User: What surface does this minibinder cover on its target, a bacterial transposase IS200-like domain-containing protein?

Target: MSKYRKLTHVYYKCDYHIVLTPKYRFRILERMVKSLVEHDLQVISTWKDVLVLEMNVQKDHIHLVCSIPPKVSISEYMGILKGKIAIKLFKTYPSLKQKPYWGNHFWSRGYFVSTVGLDEDMIKRYVKYQEHHE

Starting binder: DKVIEEVAREMKDVMKEAERLAKKLKGDPEAKKAVEKASAILQKRFARAVEEGDPERARVVVRQARRHFRQFARFAEAYQ

The two are predicted to dock like this:
């Protein structure tokens, strides 16, 4: 009994690597744009119950490490995050809209996501346990 | 037991850092509220780990809390 509950609770721990890129990989994430994006990444993520653990903003991409609980749809979170930041950027810096290739899209379509921090030994034990149970 | 007490001290220290961060963010209510919400989330996770007698999970929560608030602090001042 207690063994199964501990495996279930350890199973919950998931961190994710996420990569975002401006449209066409423009080198736009500098100075005031970078500061606004960093601020809103932290604030919006927290409101969606996502905790940013690492944030590395380069001129043409962003690498995040996030704690994302299982109940949170990653695709919904990413859509809200990207959409709200783009809206705020265009309102704050209207000159960004003057570039023909921006249109109304600050970000490239999609994002990269990969799991981090899963305990492989715990996963192996969990799967092995499932083999021996009906 | 001794491990849980040590981890609890670390968690207290991180929560004090978060309180100081929230006080520095009086001029940015959205950020202040986000710090306060993150604190509540992390304290709840920590309390659950302690209740379950799981020091490894409790250490993970402390590490997550420390990383989160340090990242938050780095960028909060740039918005000023």
């Amino acid at each position: 009994m207690s063994k199964y509950r501990k495996l279930t609770h350890v199973y919950y721990k998931c961190d994710y690597h996420i990569v975002l890129t401006p449209k066409y990989r423009f080198r736009i994430l500098e100075r005031m744009v970078k500061s606004l994006v960093e601020h809103d990444l932290q604030v919006i993520s927290t409101w969606k119950d996502v905790l940013v653990l690492e944030m590395n903003v380069q001129k043409d991409h962003i690498h995040l490490v996030c704690s994302i609980p299982p109940k949170v749809s990653i695709s919904e979170y990413m859509g809200i995050l990207k959409g709200k930041i783009a809206i705020k950027l265009f309102k704050t810096y209207p000159s960004l809209k003057q570039k023909p290739y921006w249109g109304n899209h600050f970000w490239s379509r999609g994002y990269f996501v990969s799991t981090v921090g899963l305990d492989e030994d715990m996963i192996k034990r969990y799967v092995k346990y499932q083999e021996h149970h009906e | 037991d001794k491990v849980i007490e040590e981890v609890a001290r670390e968690m207290k220290d991180v929560m004090k850092e978060a309180e100081r961060l929230a006080k520095k963010l009086k001029g940015d209510p959205e950020a202040k509220k986000a710090v306060e919400k993150a604190s509540a989330i992390l304290q709840k996770r920590f309390a659950r780990a302690v209740e379950e007698g799981d020091p490894e999970r409790a250490r993970v929560v402390v590490r997550q809390a420390r990383r989160h608030f340090r990242q938050f602090a780095r960028f909060a001042e740039a918005y000023q």

Advisor: Its second and third helices cover a target helix bearing H39, V43, T46 and W47, and the neighbouring strands around L51 to M55. All structures and binding outcomes here come from prediction, not measurement.

User: Binder R67 lies against target L53 and forms a salt bridge with E54. What does R67V do?

Advisor: Predicted binding is greatly reduced, and no reliable pose emerges. Valine lacks arginine's reach and charge, so it probably cannot pair with E54.

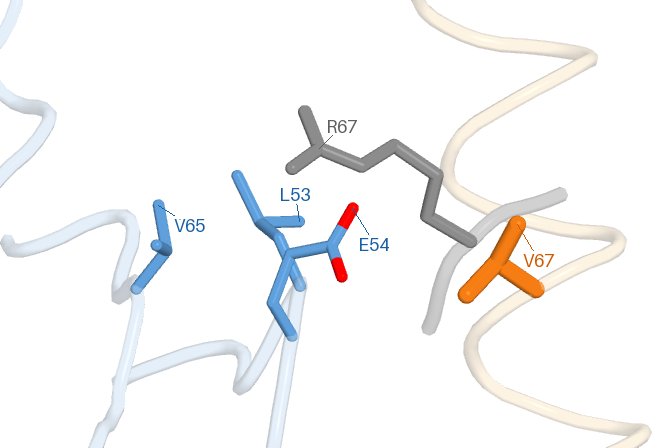
R67V near target L53, E54 and V65, with the old side chain gray, the new one orange and target residues blue. Dashes in these pictures mark polar contacts in a single prediction; the text goes by what most predictions agree on, which may be fewer bonds.

User: What about A31S with L42H? Binder A31 grazes target H39 and V43, while L42 rests on L51.

Advisor: This variant ranks far worse, with no dependable placement. Polar histidine may suit L51 poorly, though serine could also contribute.

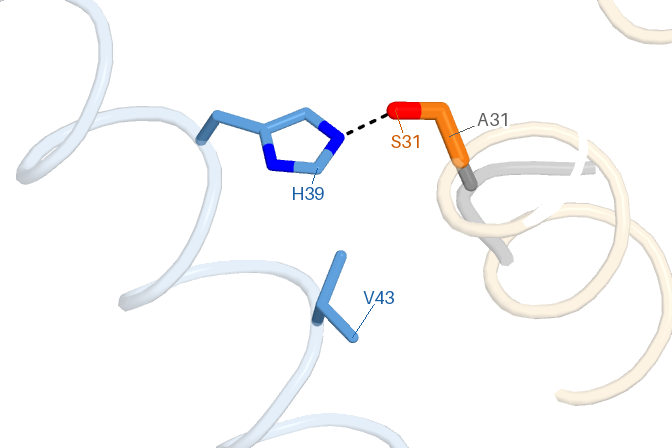
A31S beside target H39 and V43.

User: Next come E30P, A38I and R67Q. E30 brushes target H39, V43, W47 and K88, A38 brushes T46 and L51, and R67 pairs with E54.

Advisor: Computed binding goes down sharply and the pose is uncertain. Lost charge, crowding by isoleucine and proline's disturbance of the helix are all plausible causes.

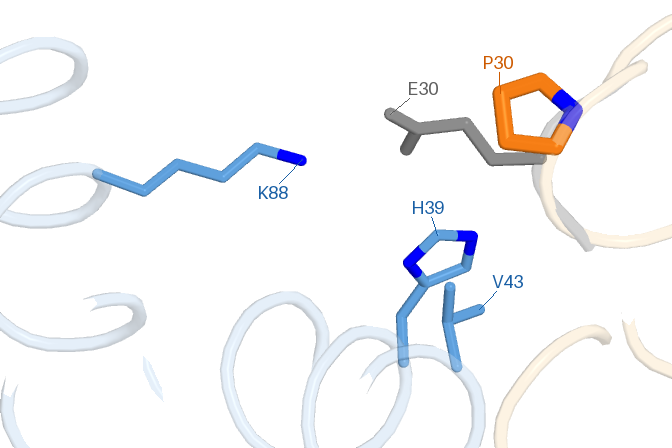
E30P overlaid on the earlier pose, near target H39, V43 and K88.

User: And V60L, R67T and A78I? V60 has no stable contact, R67 meets target L53 and E54, and A78 skims S35.

Advisor: The variant is far inferior by the score and has no convincing pose. Losing R67's salt bridge might suffice, given R67V.

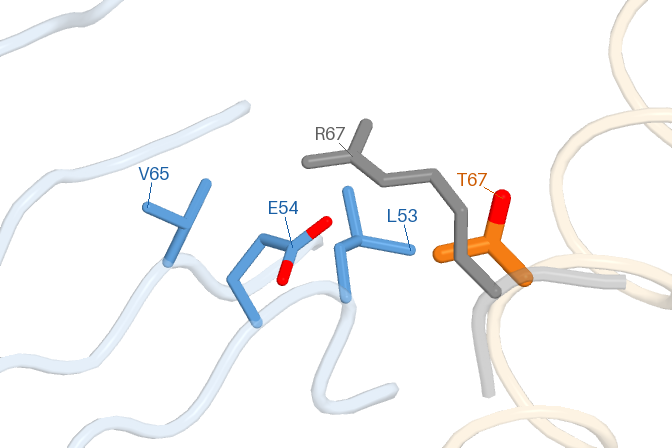
R67T near target L53, E54 and V65.

User: How do V3E, V35L and Q71R fare? Only Q71 steadily touches the target, at E54 and M55.

Advisor: They rank far worse, leaving the binding mode unresolved. Arginine may be too large there, or the valine mutations may disturb the binder's fold.

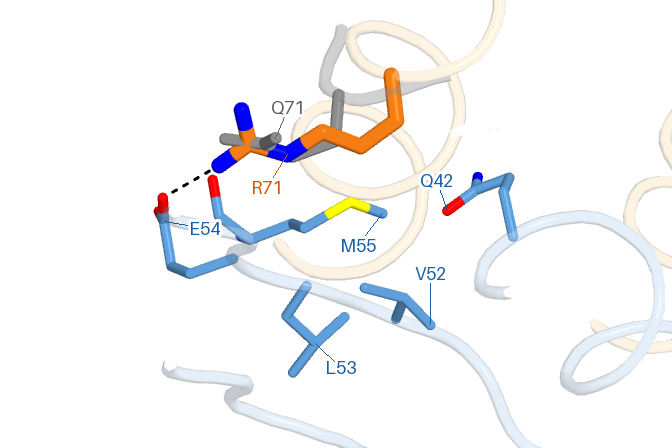
Q71R beside target Q42 and V52 to M55.

User: Consider E30G, K33E and A34T. E30 makes only glancing contacts, K33 lies on target W47, and A34 sits against V43 and T46.

Advisor: Predicted binding is heavily reduced, without a trustworthy pose. Threonine may crowd alanine's spot, but the other mutations could matter too.

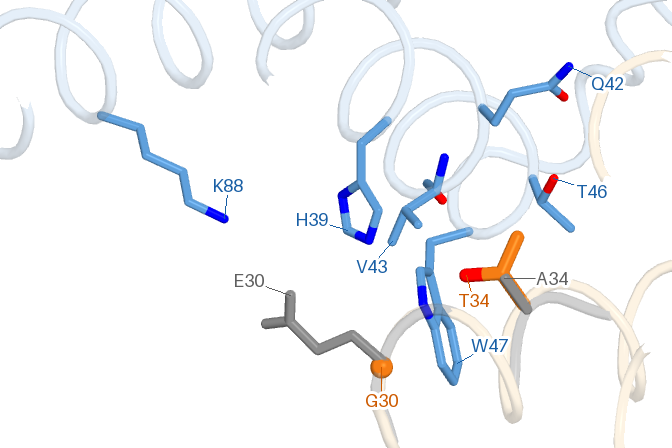
A34T and E30G overlaid on the earlier pose, near target V43, T46 and W47.

User: Binder R66 has no lasting target contact. What happens with R66Y?

Advisor: It ranks better and becomes the template. Y66 makes no lasting contact either, but binder Q71 gains a backbone hydrogen bond with target Q42, and Y79 now meets L36. The benefit may be indirect, through how the third helix sits.

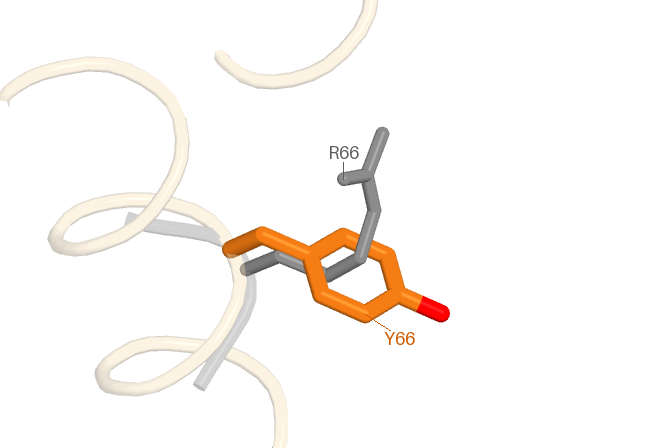
R66Y, with no target residue close enough to draw.

User: What about D28N, D54E and Q71M? Binder D28 touches and hydrogen-bonds to target H39, D54 has no regular partner, and Q71 contacts Q42 and E54.

Advisor: Computed binding goes down. N28 keeps the hydrogen bond but loses the packing, and M71 lies on target E54 and M55 without the Q42 bond. Either loss could contribute.

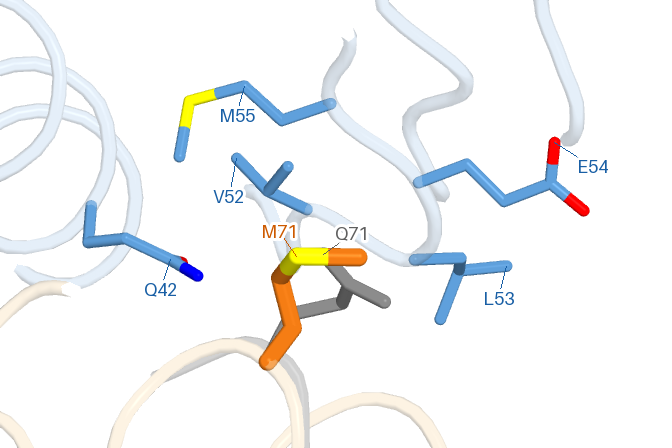
Q71M beside target Q42 and V52 to M55.

User: Then R45H, Q64K and Y79Q? R45 and Q64 hydrogen-bond to target S67, Q64 also touches L53, and Y79 covers S35, L36 and H39.

Advisor: The variant is inferior by the score. K64 gains a salt bridge with target D15, but H45 disengages and Q79 only grazes S35. Binder I41 also leaves L51, and Q71 loses its Q42 bond. These losses probably outweigh the new charge pair.

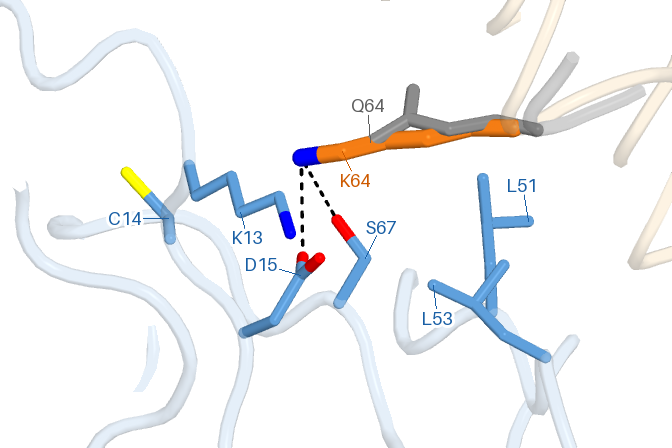
Q64K near target D15, L53 and S67.

User: How about K33I, R57I and H68D? K33 touches target W47, R57 touches Y11, and H68 rests on L51 while hydrogen-bonding to V52's backbone.

Advisor: Predicted binding is much reduced, and no pose is credible. Aspartate seems a poor neighbour for nonpolar L51, although its effect is not isolated.

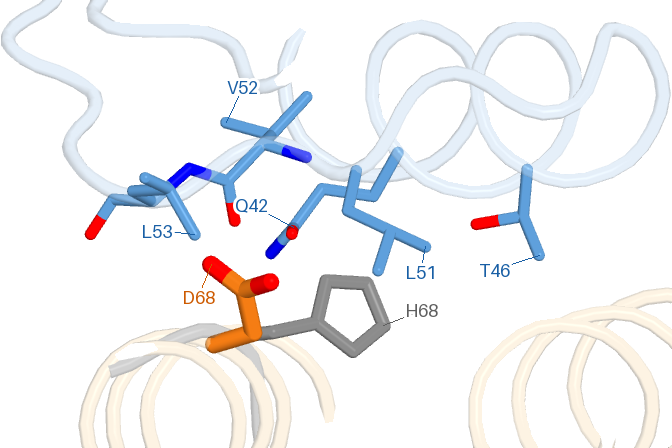
H68D overlaid on the earlier pose, near target L51, V52 and L53.

User: And A31G, A34D and A38L? These alanines face target H39, V43, T46 and L51, with A34 in firmest contact.

Advisor: The variant ranks far worse and lacks a settled pose. A buried charge or extra bulk could keep the helices apart.

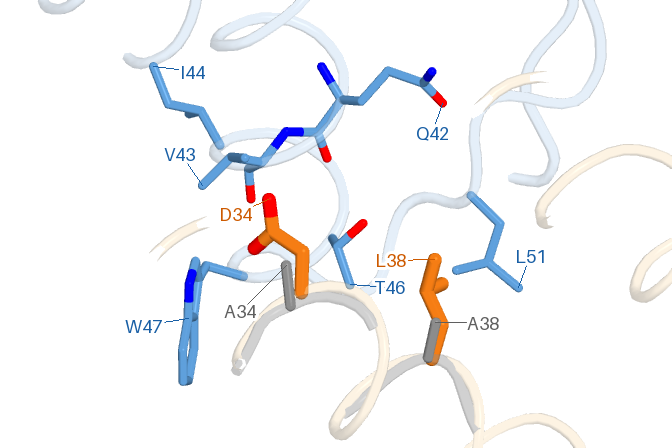
A34D and A38L overlaid on the earlier pose, near target V43, T46 and L51.

User: Next are E56R, R63Y and Q64H. Only Q64 has steady partners, target L53 and S67.

Advisor: Predicted binding is improved, making this the template. R56 touches target Y12 and forms a salt bridge with E120, Y63 lies on M122, I123 and Y126, and H64 adds a hydrogen bond to D15. Binder E10 also reaches V127. The wider interface probably outweighs losing the E30 salt bridge to target K88 and Q71's Q42 bond, and bringing binder E10 and D13 near acidic E131. No single mutation can be credited.

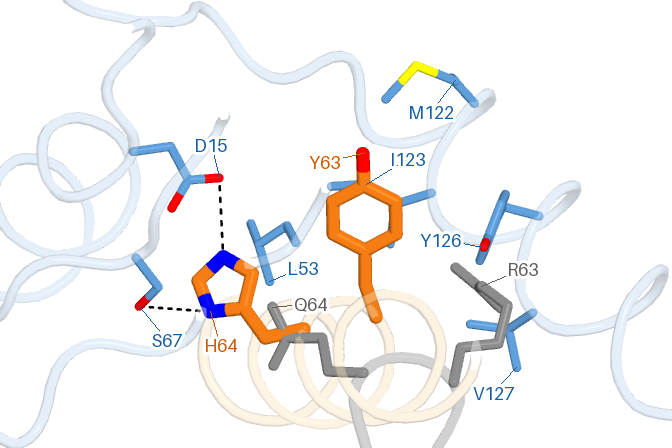
Q64H and R63Y near target D15, L53, S67, M122, I123 and Y126.

User: In this template, R57 has no consistent target contact. What does R57H do?

Advisor: It ranks worse, even though H57 touches target Y11. The contacts do not explain the decline.

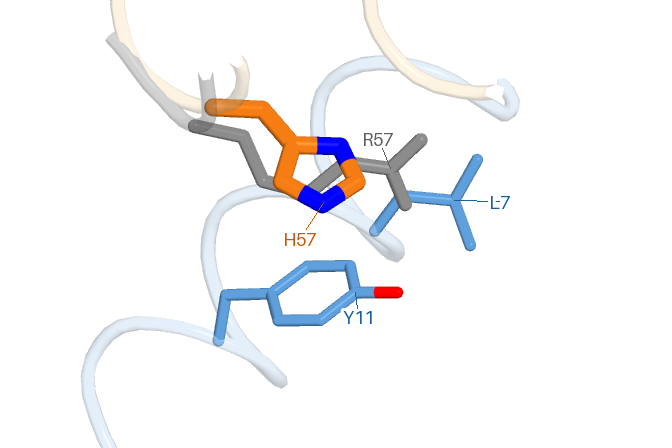
R57H near target L7 and Y11.

User: And A34G alone, where alanine meets target V43 and T46?

Advisor: Computed binding goes down steeply. G34 only skims T46. Alanine's methyl group probably fills a snug space, and glycine may also loosen the helix.

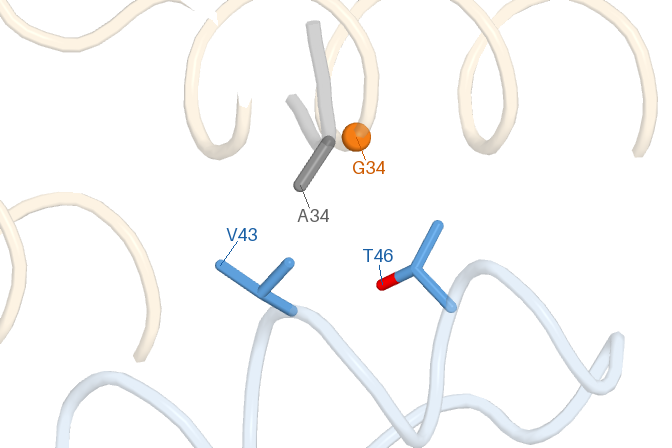
A34G beside target V43 and T46.

User: What about E6A with A38V? E6 lightly touches target K128, and A38 does the same at T46 and L51.

Advisor: The pair is far inferior by the score, with no reliable pose. Every variant enlarging A38 fares badly, suggesting limited room, though each carries other mutations.

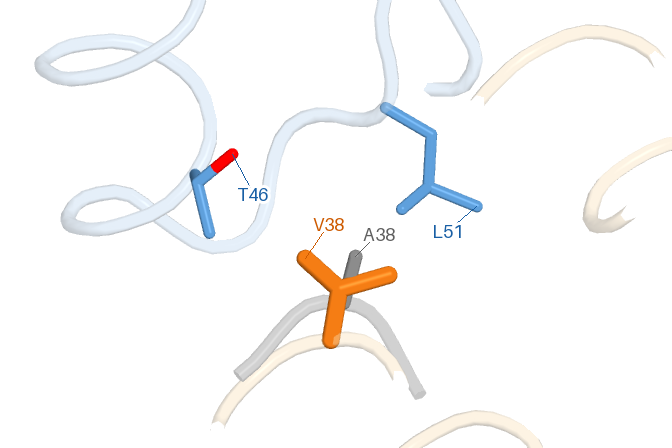
A38V beside target T46 and L51.

User: How do E17R and R57G fare? Binder E17 sits near the like charge of target E134, and R57 has no steady partner.

Advisor: Predicted binding is improved, and this variant becomes the template. R17 rests on E134 and hydrogen-bonds to the backbone of Q130 and E131, while G57 just brushes Y12. Binder D13 is also no longer close to E131. Relief of repulsion is a likely reason, but glycine may contribute.

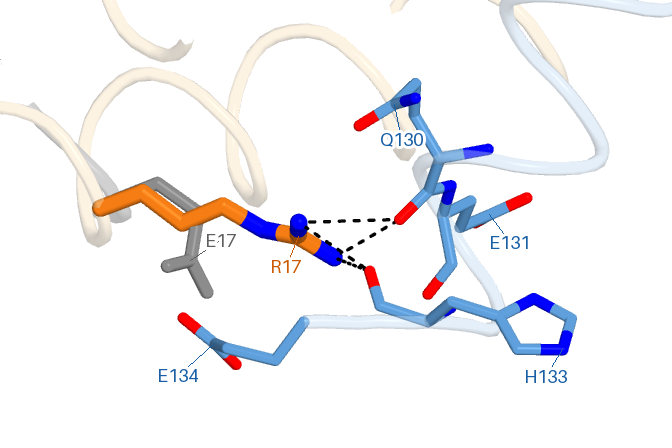
E17R near target Q130, E131, H133 and E134.

User: And K37R, E52F and Q71M? K37 lies on target T46 and W47 and pairs with D49, and E52 has no stable contact. Q71 covers L53 to M55, hydrogen-bonding to M55's backbone.

Advisor: The variant ranks worse, so the template stays. R37 keeps lysine's contacts and adds a hydrogen bond to T46's backbone, while F52 grazes L7. M71 loses the M55 bond, and binder H64 loses its bond to S67. Those losses may be responsible.

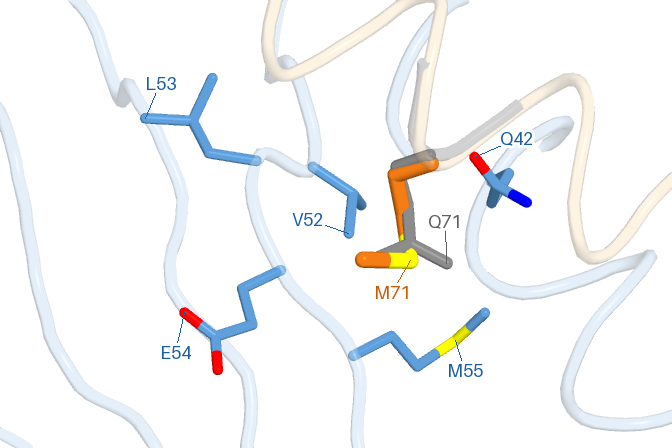
Q71M beside target Q42 and V52 to M55.

User: Which design is best overall, and what does this target want?

Advisor: The best carries R66Y, E56R, R63Y, Q64H, E17R and R57G. It ranks far better than the start, with a confidently predicted interface.

Final binder: DKVIEEVAREMKDVMKRAERLAKKLKGDPEAKKAVEKASAILQKRFARAVEEGDPRGARVVVYHAYRHFRQFARFAEAYQ

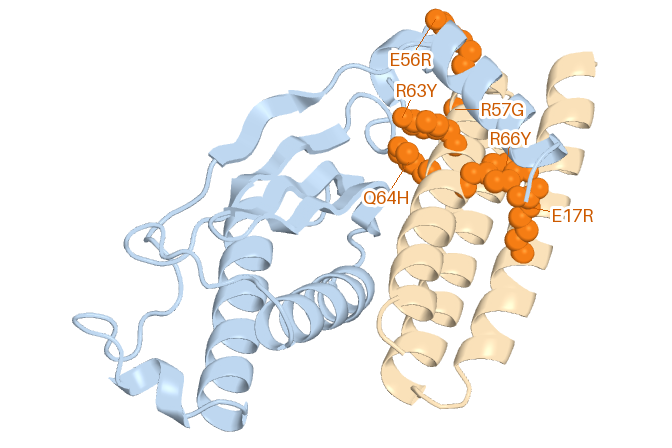
The final complex, with the target pale blue, the binder pale orange and changed side chains as orange spheres.

The predictions most clearly favor binder R67 opposite target E54 and binder A34 against V43 and T46, since a single mutation at either is very costly. Tyrosine at binder position 66 also helps on its own, and finally rests on target V127 and Q130.

Evidence from combined mutations favors keeping A38 small, L42 and H68 against target L51, and hydrogen-bonding side chains at binder positions 45, 64 and 71. It also favors extending onto the target's C-terminal helix and tail, with aromatic Y63 on the nonpolar patch and arginines at 56 and 17 facing acidic E120 and E134.

The predictions argue against shortening and neutralizing R67, putting glycine, bulk or charge among the second helix's interface alanines, and assuming that an added contact makes a design better.